# Minibinder variants against a DUF4136 protein

The target was a DUF4136 domain-containing protein from Bacteroidota.

Target sequence: MKLTFQKVFLSAFVFSSFFLFSGCNPSFGYSLKGISIPADVKTFYVELFGNQAPAAVPTLPRDFTEKLKDKIRRESNLKYNDTEPDIEFSGYIAAFNVTAEAPKAGEEIGFNKLAITVSVEFTNNKDEKANWKQQFSFDDFFAPDQNLLDVQDNLINNITDELTDRIFNKAFTNW

Starting binder: SEEFKRKLKLKAKARQVRNNPNQSDQARAMAQKVLMFMASKRDDVPEEEFQAKLQPLVDILDYYANQ

Backbone model:
């Protein structure tokens, strides 16, 4: 006939035991080696970057602003606050220059170079002594037979990735 | 410094206006323009020249925000 009552008791007992193992050990944020953020700094803001470079693509100030914001959001535990931030970044695209590079000894062809310079102001609203303003420059190269308009987005991405890395390291690491 | 405190107060005021949905479109747009003008200051521009161009924008912001 039926011996199903013991199966119900056993299932209930096993179910109860599983609740004791639901420990939440939040491991928040990777602390990249060398990241140092003052304990009283919880929030950040990035002001829309200005443009002082006539030759820069029109979207560059906004794209740079968003790239820097996304990097800080991804690589720190800071929260974005657009009203009363603890720290903030501002600045402008200072230069956007394309130049031709002559062939060097041992090379058969030269290269073209795109160079981007940004001026960045970091402000700690709780500690004025931590404030700084610095220019950051980086460049990337393309072949003389390439049209700038065809390669420009990739060059800009490579350059702005490096620029935002350097800005992040300046702001958040002490060596 | 007094310059830092003044800048902080102006930024806070402009952000409060920009972020306030009860402010007019003109007030919010002017607040954003003030913030962008401050963010775009070049190092080679004398502070006195910069302030002379900034103050009219702040005056317009105050007019719109206080209507």
């Amino acid at each position: 006939m039926k011996l199903t009552f013991q199966k119900v008791f056993l299932s209930a007992f096993v179910f109860s035991s599983f609740f004791l193992f639901s420990g939440c050990n939040p491991s928040f944020g990777y602390s990249l080696k060398g990241i140092s953020i003052p304990a009283d700094v919880k929030t950040f803001y990035v002001e829309l970057f200005g443009n002082q470079a006539p030759a820069a693509v029109p979207t560059l100030p906004r794209d740079f602003t968003e790239k820097l914001k996304d990097k800080i959001r991804r690589e720190s535990n800071l929260k974005y606050n657009d009203t009363e931030p603890d720290i903030e970044f501002s600045g402008y695209i200072a230069a956007f220059n394309v130049t031709a590079e002559a062939p060097k000894a041992g090379e058969e062809i030269g290269f073209n170079k795109l160079a981007i310079t940004v001026s960045v102001e970091f402000t700690n609203n709780k500690d004025e002594k931590a404030n700084w303003k610095q220019q950051f420059s980086f460049d990337d190269f393309f072949a003389p037979d390439q049209n700038l308009l065809d390669v420009q987005d990739n060059l800009i991405n490579n350059i702005t990735d490096e620029l935002t890395d350097r800005i992040f390291n300046k702001a958040f690491t002490n060596w | 410094s007094e310059e830092f405190k003044r800048k902080l107060k102006l930024k806070a005021k402009a952000r409060q206006v920009r972020n306030n949905p009860n402010q007019s479109d003109q007030a919010r747009a002017m607040a954003q323009k003030v913030l962008m003008f401050m963010a775009s200051k070049r190092d080679d521009v004398p502070e006195e020249e910069f302030q002379a161009k900034l103050q009219p924008l702040v005056d317009i912001l105050d007019y719109y925000a206080n209507q």

All structures and outcomes described here were computed from models of the binding interface, not measured.

Round 1. The binder mutation F4R replaced a phenylalanine in helix 1 that lay against the target's Thr123, Asn125 and Glu128. The variant ranked lower, so the start remained the working design. Its placement on the target was uncertain. The patch probably suited an aromatic ring better than a flexible, charged chain, despite the nearby glutamate.

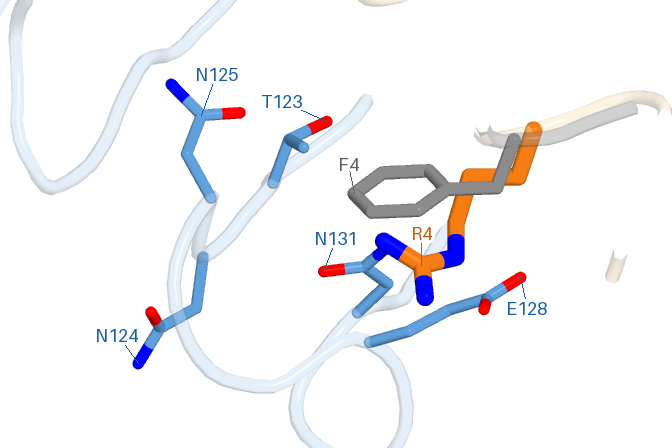
F4R overlaid on the earlier design's pose, with the old side chain gray, the new one orange, and target residues Thr123, Asn124, Asn125, Glu128 and Asn131 blue. Throughout, dashed lines are the polar contacts of just the one model drawn; some don't hold up in repeat predictions, and the text doesn't count them.

Round 2. Q16F changed a helix 1 glutamine that only grazed the target's Thr83 and Glu84. Computed binding stayed about level, and the mutation was not kept. The ring rested on the same residues, but covering this polar loop apparently offered little.

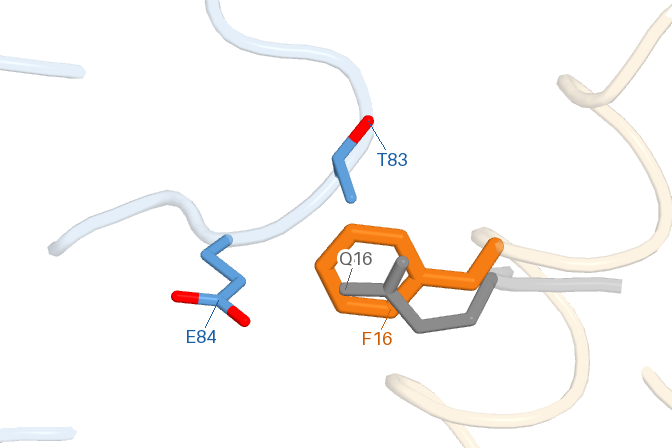
Q16F with target residues Thr83 and Glu84.

Round 3. S40E altered a helix 2 serine whose backbone hydrogen-bonded to the target's Gln52. The ranking was essentially unchanged, and serine stayed. Glutamate preserved that bond, touched target Gly50 and hydrogen-bonded to the backbone of Asn51. The cost of drawing a charge out of water may have offset these additions.

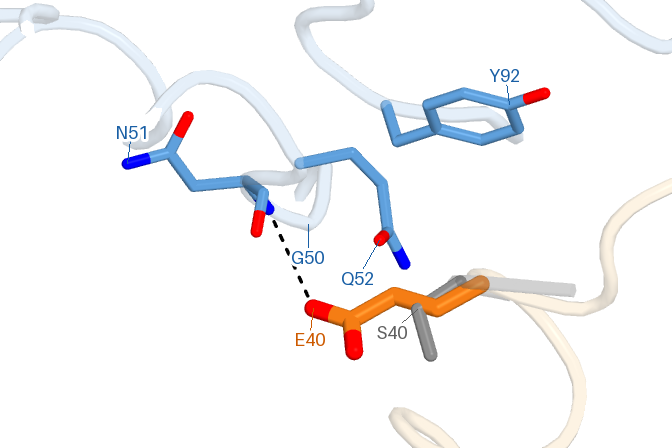
S40E with target residues Gly50, Asn51, Gln52 and Tyr92.

Round 4. F4K put lysine in place of the ring that covered the target's Thr123, Asn125 and Glu128. Computed binding went down, and the binder kept Phe4. As with arginine, no reliable bound arrangement emerged, again suggesting that positive charge could not replace the ring's broad surface.

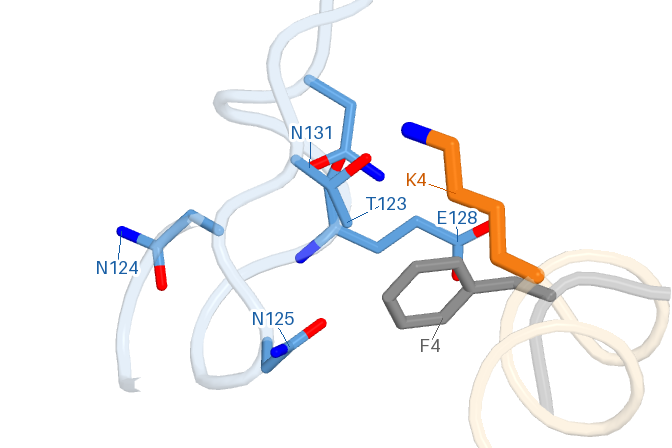
F4K overlaid on the earlier design's pose, with target residues Thr123, Asn124, Asn125, Glu128 and Asn131.

Round 5. S1N/R42L changed two binder loop residues: Ser1, which hydrogen-bonded to the target's Glu128, and Arg42, which leaned on the target's Gln52 and Tyr92. The pair ranked lower and was dropped. The modelled complex was too uncertain to show new contacts, and either mutation could have been responsible.

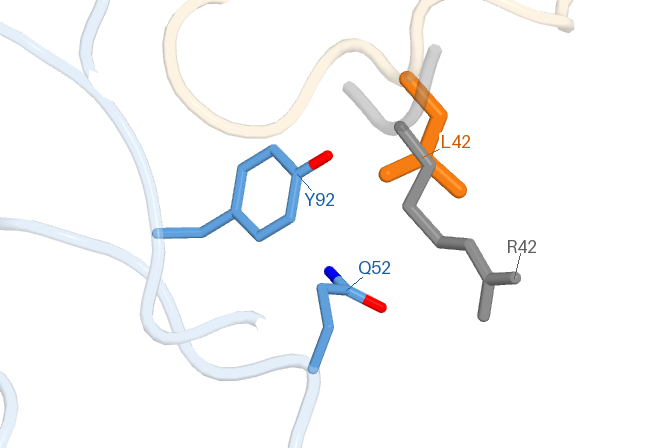
R42L with target residues Gln52 and Tyr92.

Round 6. L8Y/S40M replaced a helix 1 leucine touching the target's Asn125 and the serine whose backbone bonded to target Gln52. This variant ranked higher and became the working design. Both contacts survived, and the binder's Met40 also reached target Gly50 and Tyr92. Elsewhere on helix 2, Leu35 now met target Glu47, and Met36 met target Phe49 and Gly50. Closer seating of that helix plausibly helped, although the mutations' effects could not be separated.

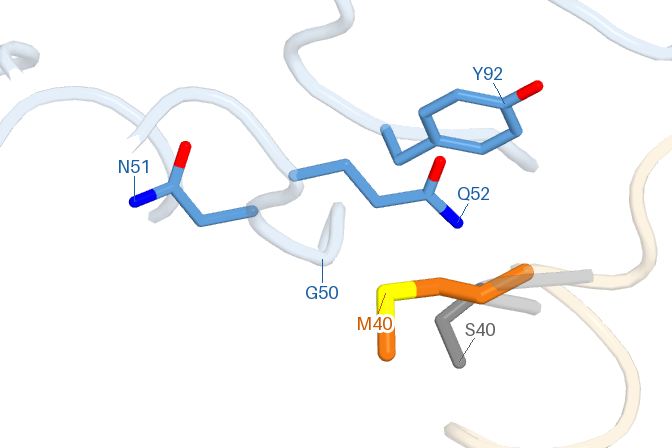
S40M with target residues Gly50, Asn51, Gln52 and Tyr92.

Round 7. A12I enlarged a helix 1 alanine that scarcely reached the target's Thr83 and Glu84. Computed binding went up, and the mutation was carried forward. Isoleucine settled against target Glu84, probably filling space beside the carbon stem of that side chain.

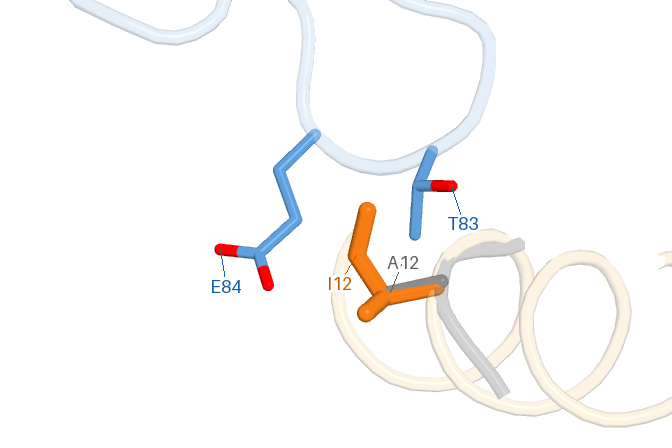
A12I with target residues Thr83 and Glu84.

Round 8. R42Y exchanged the loop arginine, which at this stage lay against the target's Gln52 and hydrogen-bonded to it. The result ranked lower and was set aside. Tyrosine found no lasting partner. The binder's Met36 also left target Phe49 and Gly50, and its Met40 lost the backbone bond to Gln52, suggesting that arginine helped hold the neighboring helix in place.

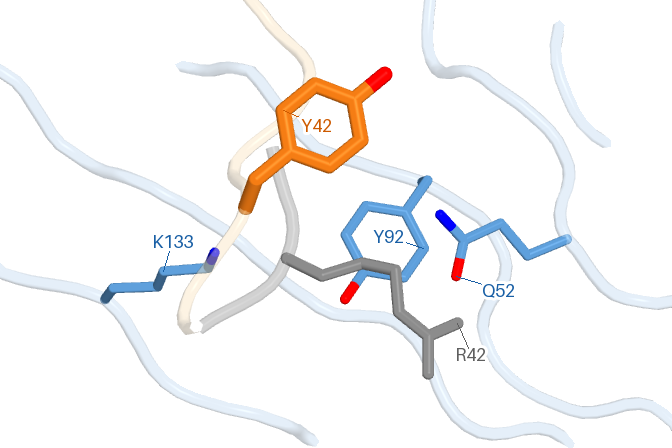
R42Y with target residues Gln52, Tyr92 and Lys133.

Round 9. K11Y replaced a helix 1 lysine that lay along the target's Glu88 and formed a salt bridge with it. Computed binding went down sharply, so lysine stayed. The variant could not be placed with confidence. Losing the charge pair, and perhaps forcing a bulky ring against an acidic strand, was the likely cause.

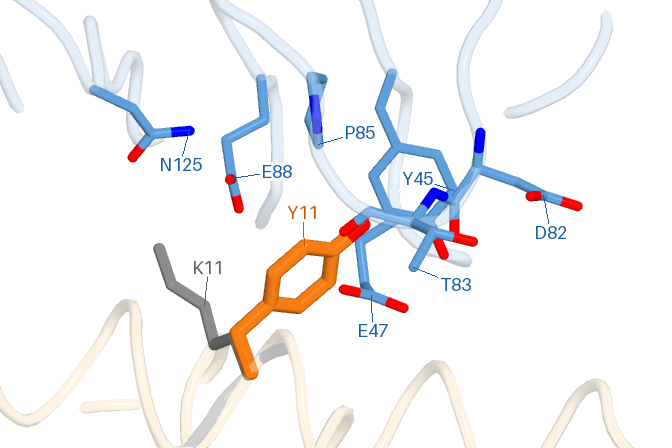
K11Y overlaid on the earlier design's pose, with target residues Tyr45, Glu47, Asp82, Thr83, Pro85, Glu88 and Asn125.

Round 10. M40F swapped out the methionine that touched the target's Gly50 and Tyr92 and bonded through its backbone to Gln52. It ranked lower, leaving the working design unchanged. Phenylalanine contacted target Phe49 and Gly50 but gave up Tyr92 and Gln52, while the binder's Leu35 and Met36 lost their gains from round 6. A rigid ring seemed less able than methionine to follow this surface.

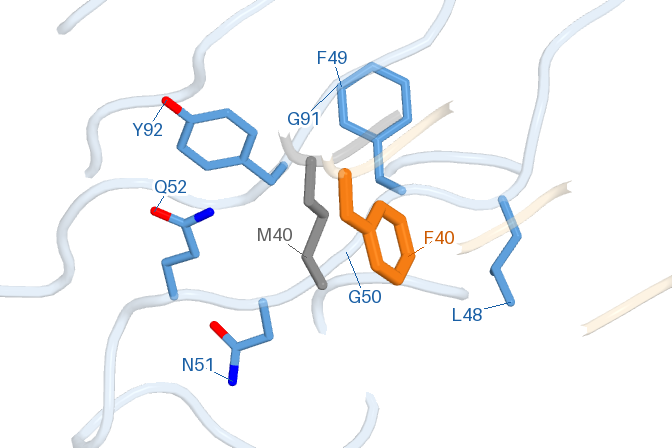
M40F with target residues Leu48, Phe49, Gly50, Asn51, Gln52, Gly91 and Tyr92.

Round 11. Q16K/A39V changed the glutamine skimming the target's Thr83 and Glu84, along with a helix 2 alanine just within reach of target Ser90, Gly91 and Tyr92. Computed binding went up, and both mutations entered the working design. The new lysine touched Thr83 and formed a salt bridge with Glu84, the valine fitted against target Glu47 and Gly91, and the binder's Met40 gained packing against target Gln52. Charge pairing, a snugger fit or both could have accounted for the rise.

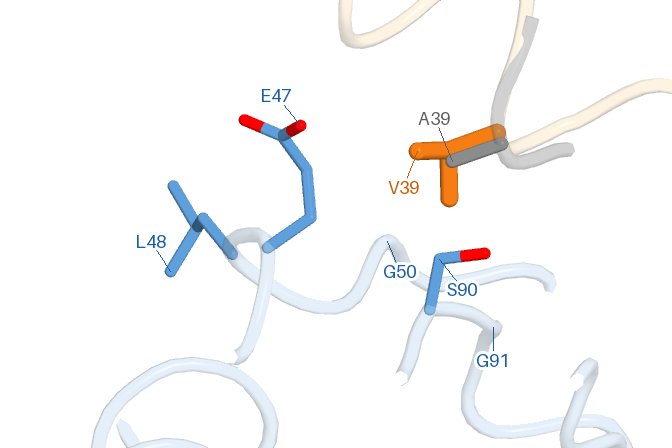
A39V with target residues Glu47, Leu48, Gly50, Ser90 and Gly91.

Round 12. R18V replaced a helix 1 arginine that formed a salt bridge with the target's Glu47 and hydrogen bonds with its Tyr45 and Asp82 backbone. The variant ranked far lower and was discarded. Valine made no persistent contact. The binder's Arg15 and Asn19 also lost hydrogen bonds to target Thr83, as did the Met40 backbone to target Gln52. The long, charged arginine therefore appeared to anchor a wider polar network.

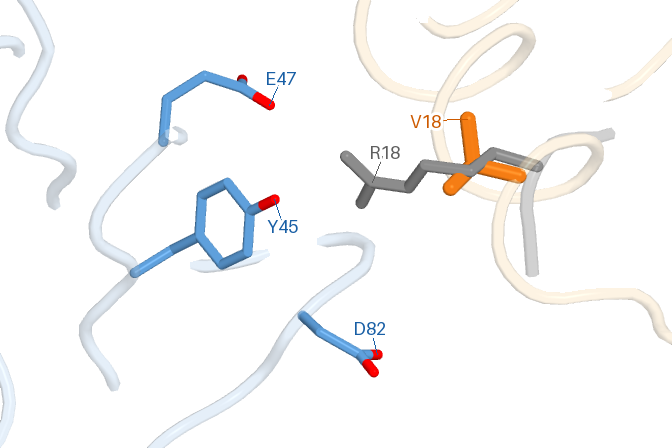
R18V with target residues Tyr45, Glu47 and Asp82.

Round 13. F4N/R42N substituted asparagine for both the ring on the target's Thr123, Asn125 and Glu128 and the arginine beside target Gln52. Computed binding went down, and neither mutation was kept. The binder's Asn4 touched and hydrogen-bonded to Glu128 alone, its Asn42 had no stable partner, and its Met40 lost the backbone bond to Gln52. Both replacements were probably too short to cover the original surfaces, though their shares of the decline were unresolved.

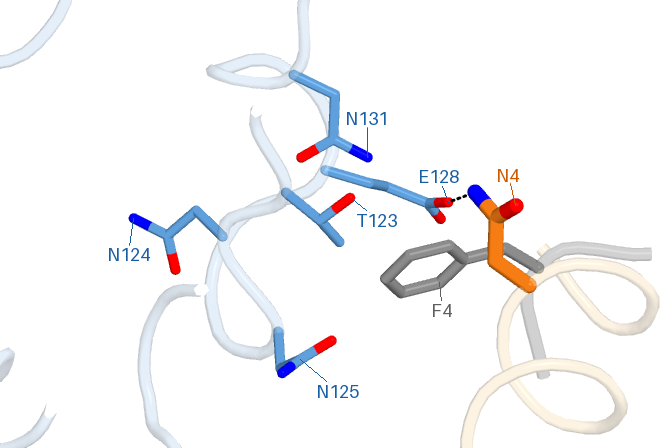
F4N with target residues Thr123, Asn124, Asn125, Glu128 and Asn131.

Round 14. Y8R changed the helix 1 tyrosine resting on the target's Asn125. The variant ranked higher and became the working design. Arginine rested on the same residue, so the contacts did not explain the gain. Longer-range attraction to this acidic face was one possibility.

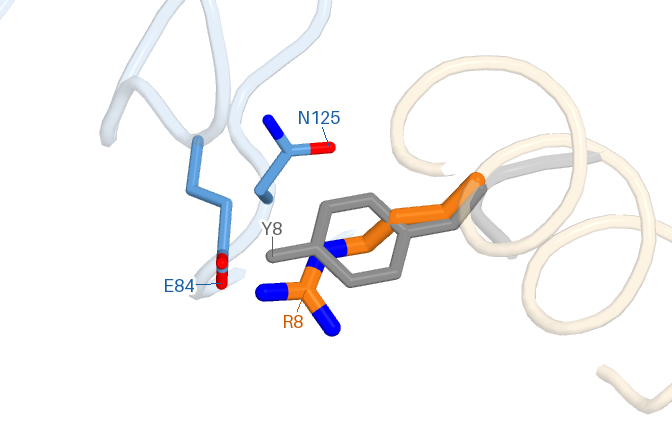
Y8R with target residues Glu84 and Asn125.

Round 15. V39Y enlarged the helix 2 valine that sat against the target's Glu47 and Gly91. Computed binding went down steeply, and valine was retained. Tyrosine touched target Glu47 and Ser90 and hydrogen-bonded to Glu88, but the binder's Phe4, Met40 and Asp43 lost packing against target Asn125, Asn51 and Lys133, respectively. The large ring may have wedged the surfaces apart.

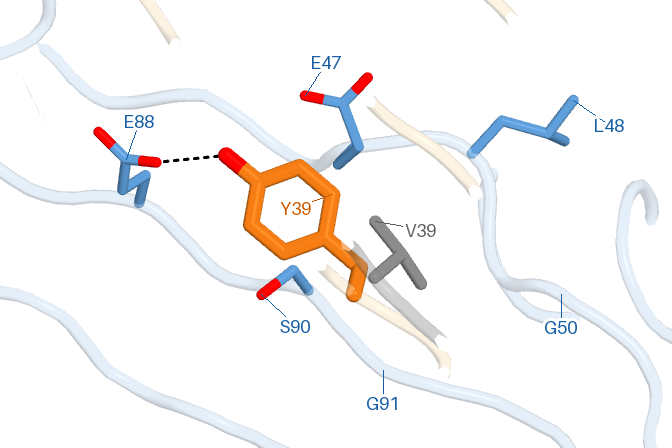
V39Y with target residues Glu47, Leu48, Gly50, Glu88, Ser90 and Gly91.

The best design overall came from round 14. It carried L8R/A12I/Q16K/A39V/S40M, ranked far higher than the start and had a confidently predicted interface.

Final binder: SEEFKRKRKLKIKARKVRNNPNQSDQARAMAQKVLMFMVMKRDDVPEEEFQAKLQPLVDILDYYANQ

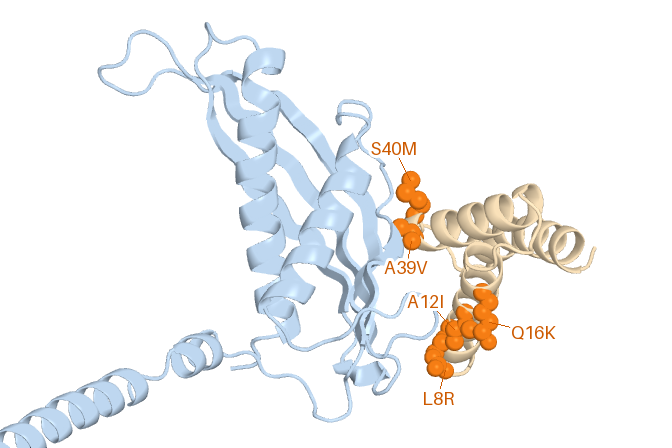
The final complex, with the target pale blue, the binder pale orange and side chains that differ from the start shown as orange spheres.

Against this target, the predictions favored long, positively charged side chains along binder helix 1. Lys11, paired with target Glu88, and Arg18, engaging target Tyr45, Glu47 and Asp82, were especially costly to replace. The binder's Arg15 bridged target Glu47 and Glu88 but was never varied. Around this core, the preferred binder had an aromatic Phe4, arginine at position 8, and Ile12 and Lys16 beside target Glu84. On helix 2 it had moderately sized hydrophobic residues, compact Val39 and flexible Met40, followed by Arg42 in the loop against target Gln52. The binder's Lys16, Val39 and Met40 each arrived in a paired mutation, so their individual gains remained uncertain. The predictions argued against charged or small polar residues at binder position 4, aromatic rings at 39 or 40, and giving up Lys11, Arg18 or Arg42.